Binding a helical face of a multidrug resistance outer membrane protein

A helical surface rich in leucine and methionine, edged with charged side chains, poses a problem of fit: a partner must cover the nonpolar groups without crowding them or stranding a charge. The target here, a multidrug resistance outer membrane protein from Enterobacteriaceae, presents such a surface to a 70-residue minibinder that meets it with two helices.

Target sequence: MNANLEGTRAASNMMIERYNQSVLNAVRDVAVNGTRLQTLNDEREMQAERVEATRFTQRAAEAAYQRGLTSRLQATEARLPVLAEEMSLLMLDSRRVLQSIQLMKSLGGGYQASPVVEKK

Starting binder: MEDIIRKLERLIRETKSHIRDIRRDNPPNDEKAQRNIRKLEKIIEGFRDLLKELKRVNDDLNDDRRRRRR

Structure prediction before any mutation:
Amino acid sequence: MNANLEGTRAASNMMIERYNQSVLNAVRDVAVNGTRLQTLNDEREMQAERVEATRFTQRAAEAAYQRGLTSRLQATEARLPVLAEEMSLLMLDSRRVLQSIQLMKSLGGGYQASPVVEKK
Amino acid sequence: MEDIIRKLERLIRETKSHIRDIRRDNPPNDEKAQRNIRKLEKIIEGFRDLLKELKRVNDDLNDDRRRRRR
């Protein structure tokens, strides 16, 4: 009799605590994935600047070759840094797509649509 | 040079694997999944273009070295 009432209250309290823990985990997941995506966006902006710097150097090397000031080998070698930095930019773009998928999954977990969840 | 070529080839394979994962995990008419797949396919095309150009530059460097170092 007292055991039945206490068992019902304990089960209800346990379900409330499990619900609260699920909400906190979902909020944490959104925050973590959002921060990771912001970091990748910042890295992409920095990498885009590196690509432009190597493109400028390559264009200068090509112009010097066309004017007879340097060898064709020097102009060709200047293309390698451009390709390496463009590869890194594409790697960041791929990581950004994958991270956006992870962020969307954390938002679609059932709890992230509520503004109250984001305040935690 | 061969390290960079091998890295590009690996990146292409990994990106293709991610596309397969998205197709497995989503209905085939999911508009958001299809947009993400198209973004990754464009990135694969970018990697392939870089791979072609890297091979051309490597061939040019090898030809130039042979002609100039003789």

All structures and changes in binding described here come from computation, not experiment. Each design makes one change to the working design, the best so far, and is compared with it.

Design 1. Ile43Met alters a residue in the binder's second helix that rests against target Asp93 and Ser94. Applied to the working design, it is predicted to disfavor binding strongly. The binder adopts another pose, with Met43 against target Ala84 and Met87. The compact, branched isoleucine may hold the helices in register as a flexible chain cannot.

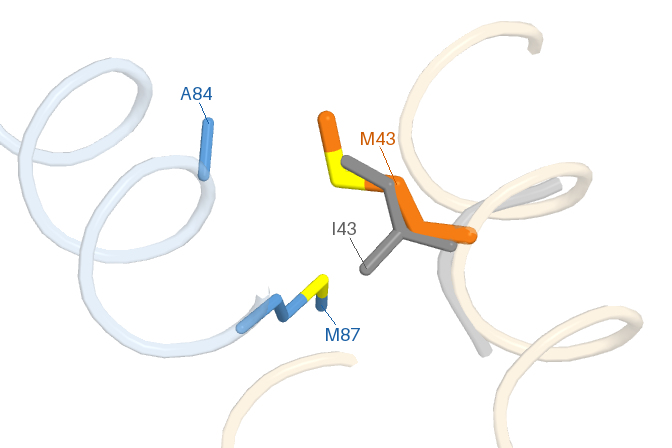
Ile43Met near target Ala84 and Met87, with the old binder laid onto the new pose; the old side chain is gray, the new one orange and the target's residues blue. Dashes in these pictures mark polar contacts in a single prediction; the text follows the consensus of the predictions, so the two can differ.

Design 2. Met1Leu changes the binder's first residue, which lies outside the helices and touches target Leu80. The computed verdict is greatly reduced binding. Leu1 only grazes Leu80, while binder Asp64 gains contact with target Leu73. Methionine's reach may matter, though these small shifts hardly explain so large a loss.

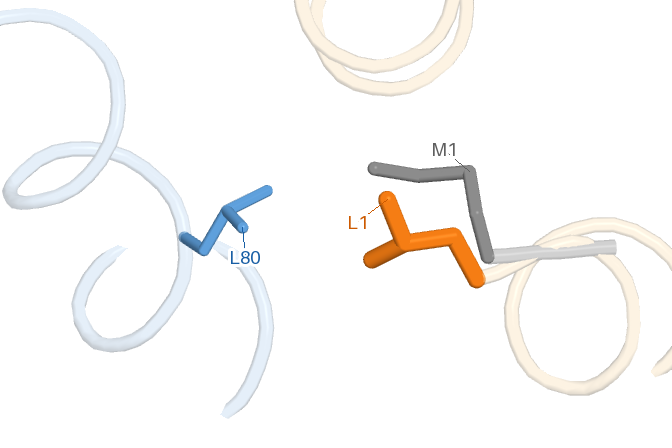
Met1Leu beside target Leu80.

Design 3. Leu61Val shortens a side chain that meets target Thr76 from late in the second helix. In silico, it looks like a downgrade. Val61 touches target Leu73 instead, suggesting that leucine's shape better suits the space by Thr76.

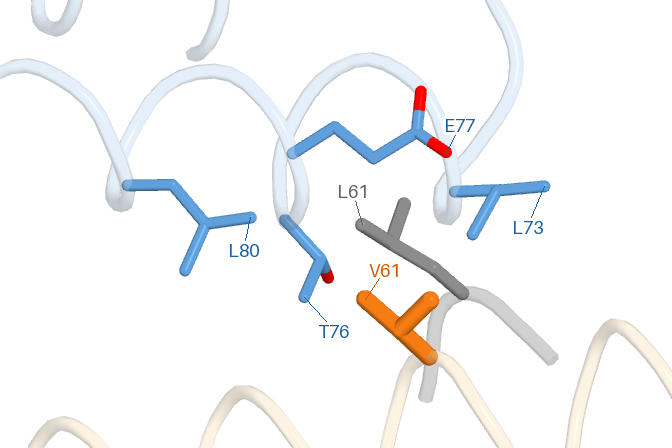
Leu61Val with target Leu73, Thr76, Glu77 and Leu80.

Design 4. Lys39Phe puts an aromatic ring in the second helix, where lysine lies against target Val97. The change seems, in the model, to hurt binding badly. No reliable pose emerges, so the cause is uncertain. Lysine can lend its hydrocarbon stem to valine while keeping its charge in water, which a rigid ring cannot imitate.

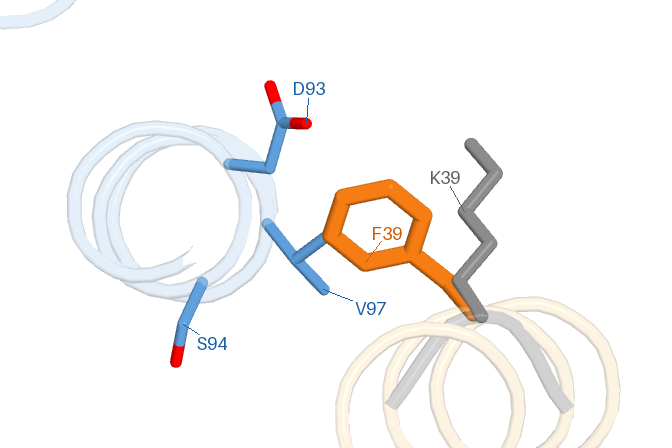
Lys39Phe laid onto the earlier pose, with target Asp93, Ser94 and Val97.

Design 5. Ile43Pro returns to the binder residue facing target Asp93 and Ser94. It is expected to disfavor binding heavily. The pose again shifts, leaving Pro43 against target Met87. Proline lacks the backbone hydrogen that a helix needs, so distortion probably compounds the loss of isoleucine's fit.

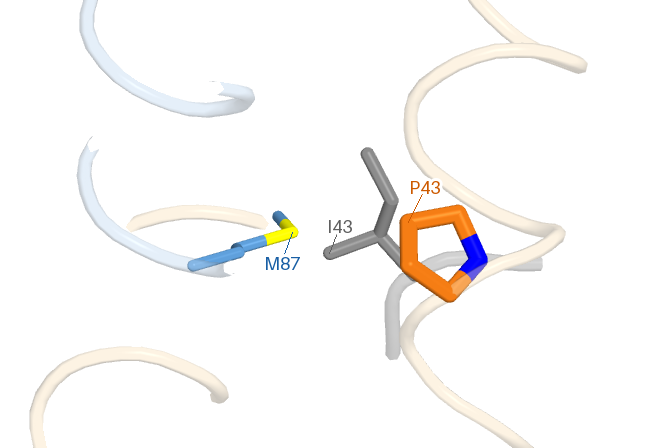
Ile43Pro and target Met87, with the old binder laid onto the new pose.

Design 6. Leu8Arg introduces a charge into the first helix, where leucine contacts target Met87. The predicted verdict is much weaker binding. Arg8 still reaches Met87 and binder Leu54 gains contact with it, but binder Lys7 and Leu11 both lose theirs. The charged group plausibly unsettles the nonpolar cluster around this methionine.

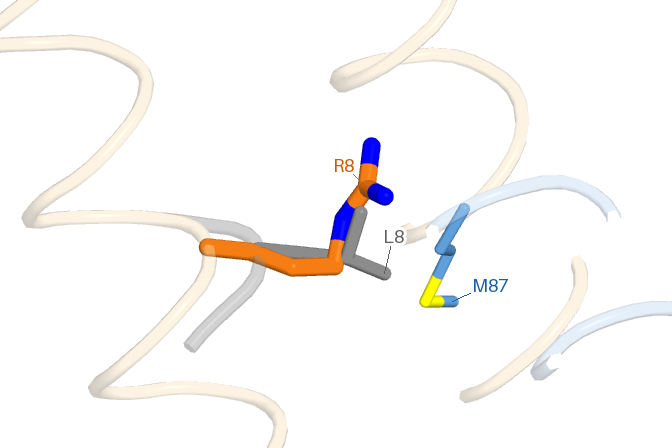
Leu8Arg beside target Met87.

Design 7. Ile43Glu places an acid at the position that meets target Asp93 and Ser94. By computation, it looks like a severe downgrade. The complex has no dependable pose. Repulsion from Asp93 could contribute, but two uncharged replacements also fare poorly, pointing to a need for isoleucine's shape.

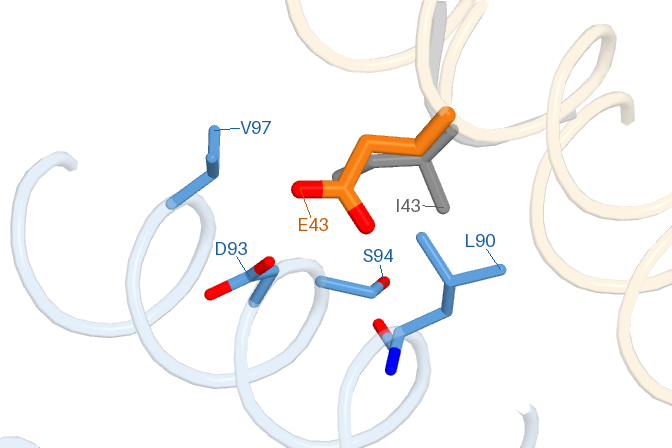
Ile43Glu laid onto the earlier pose, with target Leu90, Asp93, Ser94 and Val97.

Design 8. Leu40Trp enlarges a second-helix residue that sits against target Val97. It appears to do great harm to modelled binding. The binder cannot be placed with confidence; the indole may be too bulky for the space leucine fills.

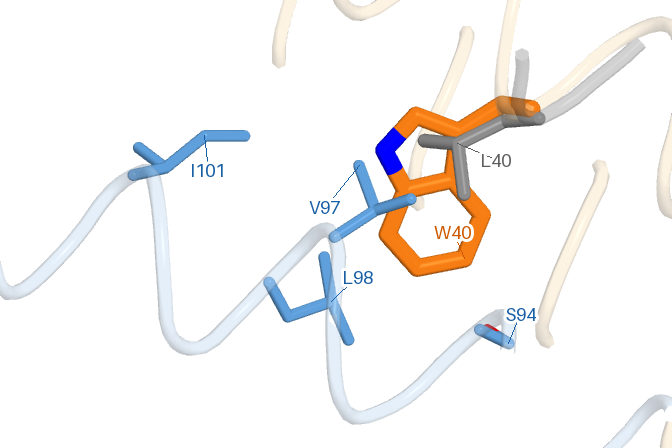
Leu40Trp laid onto the earlier pose, with target Ser94, Val97, Leu98 and Ile101.

Design 9. Leu61Lys gives a charged tip to the binder residue touching target Thr76. Applied to the working design, it is predicted to disfavor binding. The pose changes, and Lys61 just brushes target Ile101, at the other end of the site. Leucine's nonpolar contact may help fix the binder's orientation.

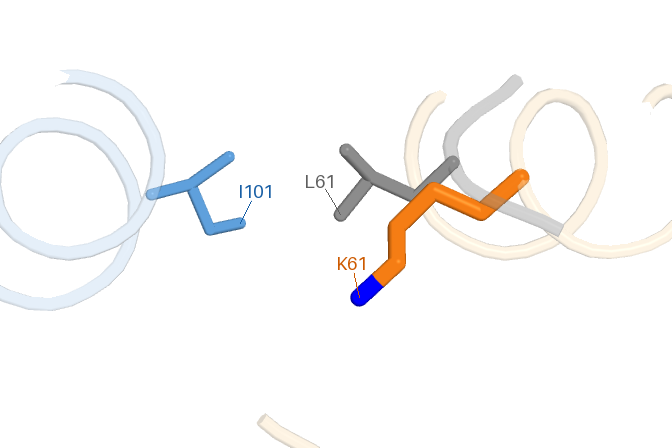
Leu61Lys and target Ile101, with the old binder laid onto the new pose.

Design 10. Asp25Asn neutralizes a residue in the first helix that has no lasting contact with the target. The computed verdict is sharply reduced binding. Asn25 makes no stable contact either, and binder Phe47 loses touch with target Met91. The contacts do not account for an effect this large.

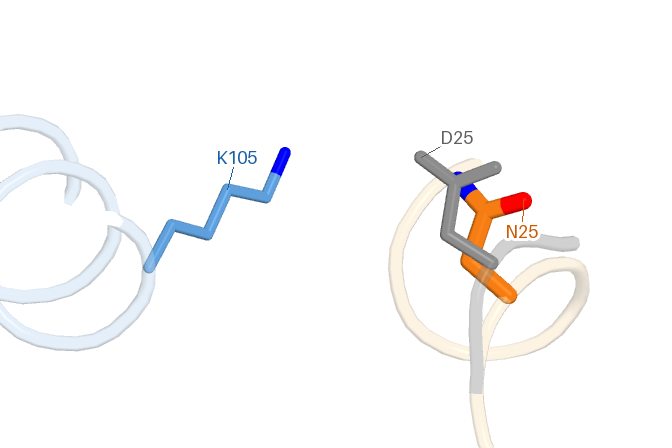
Asp25Asn with target Lys105.

Design 11. Leu8Val trims the first-helix side chain that touches target Met87. In silico, it looks like a major downgrade. No trustworthy pose is found. Valine is shorter and less suited to helices, and may leave the cluster at Met87 underfilled.

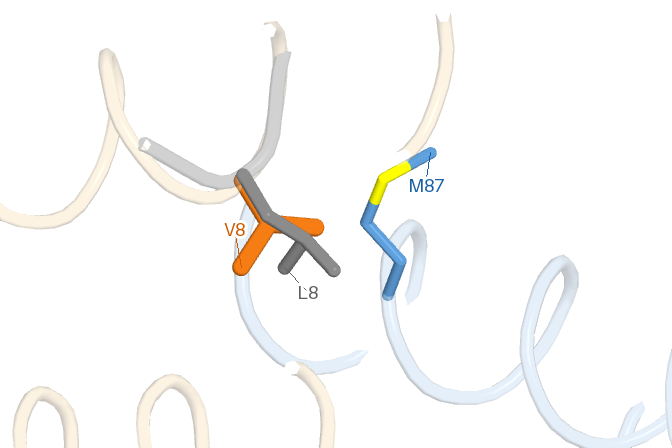
Leu8Val with target Met87.

Design 12. Leu8Phe offers target Met87 an aromatic ring in place of the same leucine. The change seems to help predicted binding, and this becomes the working design. Phe8 keeps the Met87 contact. Binder Leu40 gains target Ser94, binder Phe47 moves from Met91 to Met87, and binder Leu50 leaves Met87. Aromatic rings pair well with methionine sulfur, and the three variants together suggest that position 8 needs ample nonpolar volume.

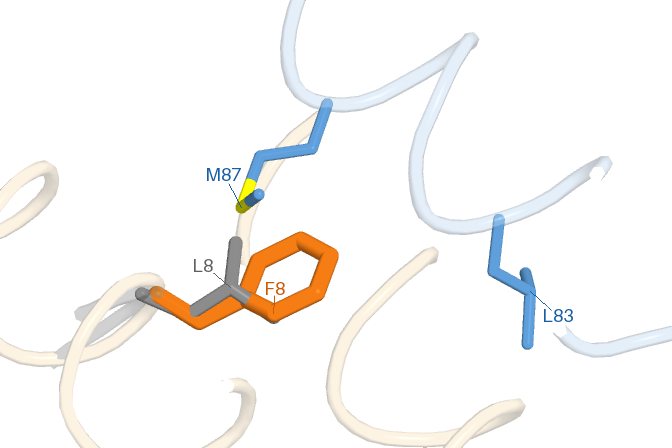
Leu8Phe with target Leu83 and Met87.

Design 13. Leu61Trp, made with Phe8 in place, enlarges the binder residue that contacts target Thr76. It is expected to disfavor binding strongly. The model settles on no convincing pose. Since smaller, charged and larger replacements all lose ground, this spot probably suits a medium-sized aliphatic group.

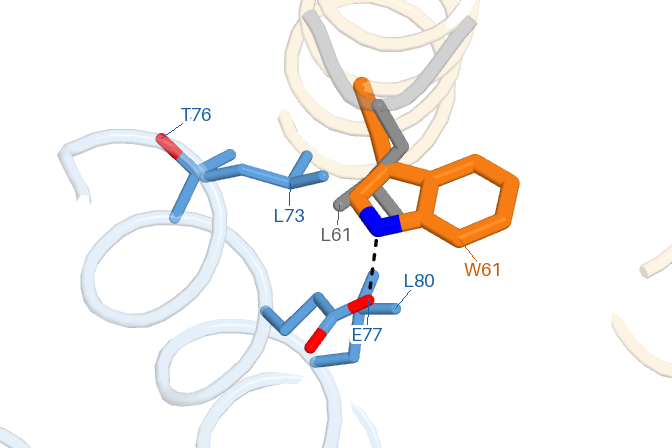
Leu61Trp with target Leu73, Thr76, Glu77 and Leu80.

Design 14. Leu54Ala reduces to a methyl group a second-helix side chain that lies against target Leu83. The predicted verdict is improved binding, and the working design now carries both Phe8 and Ala54. Ala54 scarcely touches Leu83, but binder Val57 now reaches it, binder Asp64 meets target Arg72, and binder Phe47 returns from Met87 to Met91. Removing bulk may let the helix settle more evenly along the target.

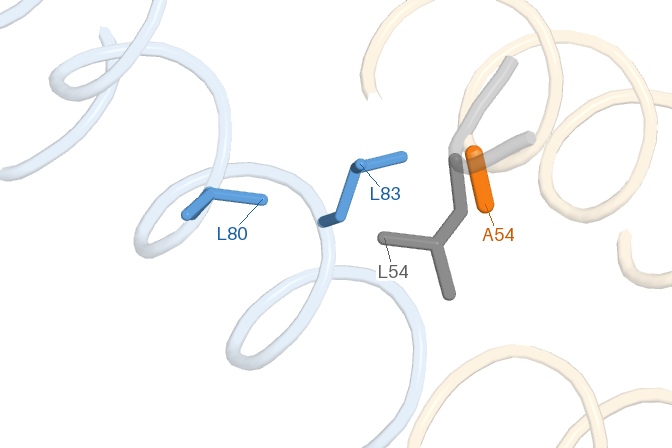
Leu54Ala with target Leu80 and Leu83.

Design 15. His18Leu replaces a first-helix imidazole that rests on target Leu98. By computation, it looks like a steep downgrade. With no well-defined pose, the reason remains open. Histidine's flat shape or polarity may matter more than added hydrophobicity.

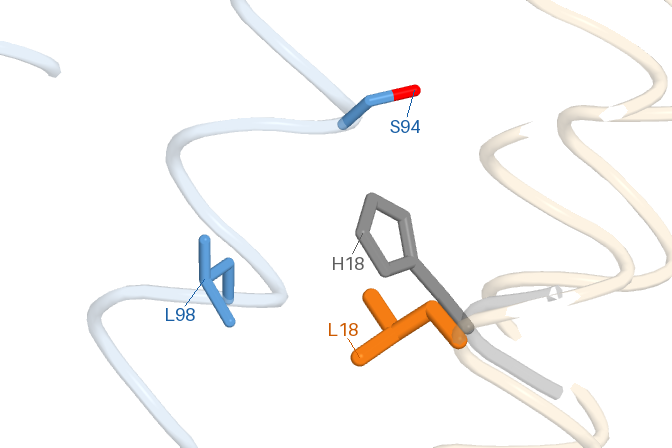
His18Leu with target Ser94 and Leu98.

Design 16. Arg67Leu removes a positive charge near the end of the second helix, close to the like charge of target Arg72. It seems to make little difference to modelled binding and is not kept. Leu67 finds no steady partner, and binder Asp60 loses its salt bridge to Arg72. That loss may offset any relief of repulsion.

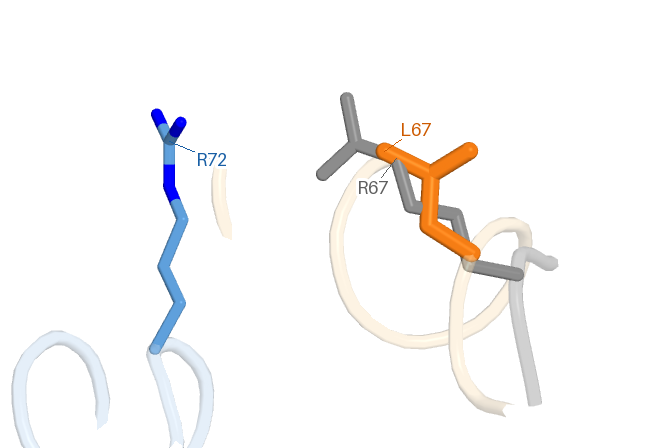
Arg67Leu with target Arg72.

Design 17. Ile22Leu substitutes an isomer for the first-helix residue touching target Ile101. Applied to the working design, it is predicted to disfavor binding and is set aside. Leu22 still contacts Ile101, so the contacts offer no explanation, though the different branching may fit less closely.

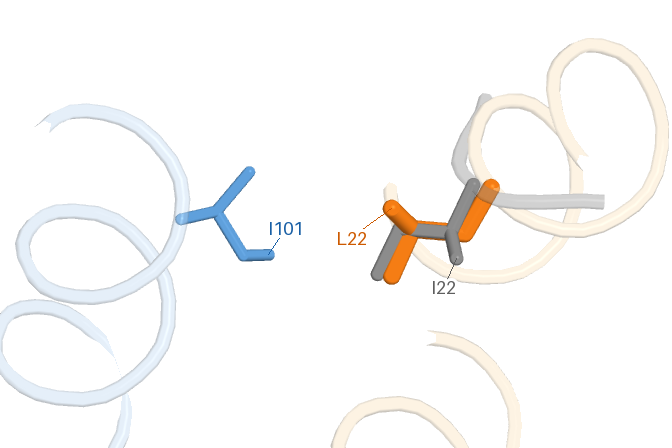
Ile22Leu beside target Ile101.

The best overall is design 14, which combines Leu8Phe and Leu54Ala. It is predicted to bind far better than the starting binder, with a confidently modelled interface.

Final binder: MEDIIRKFERLIRETKSHIRDIRRDNPPNDEKAQRNIRKLEKIIEGFRDLLKEAKRVNDDLNDDRRRRRR

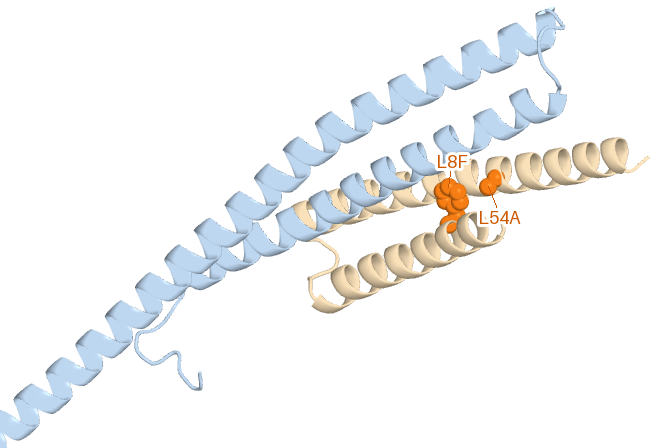
The final complex, with the target pale blue, the binder pale orange and the side chains changed by Leu8Phe and Leu54Ala as orange spheres.

The predictions favor a binder that covers the target's nonpolar stripe with closely sized side chains. At the center, target Met87, Leu90 and Met91 are covered by binder Phe8, Leu11, Phe47 and Leu50, and position 8 does best with an aromatic ring. Beside target Leu83, a small residue at binder position 54 is preferred, at least alongside Phe8. Toward one end, the binder does best keeping Ile43 against target Asp93 and Ser94, Lys39 and Leu40 against Val97, His18 against Leu98, and Ile22 against Ile101. Toward the other, binder Met1 and Leu61 cover target Leu80 and Thr76, while binder Glu53, Asp60 and Asp64 form modelled salt bridges with target Arg79 and Arg72.

The predictions argue against charge at binder positions 8, 43 and 61, aromatic bulk at 39, 40 and 61, shortening at 8 and 61, and proline at 43. They also counsel caution with mild-looking changes, since even neutralizing binder Asp25, which has no steady target contact, carries a large computed cost.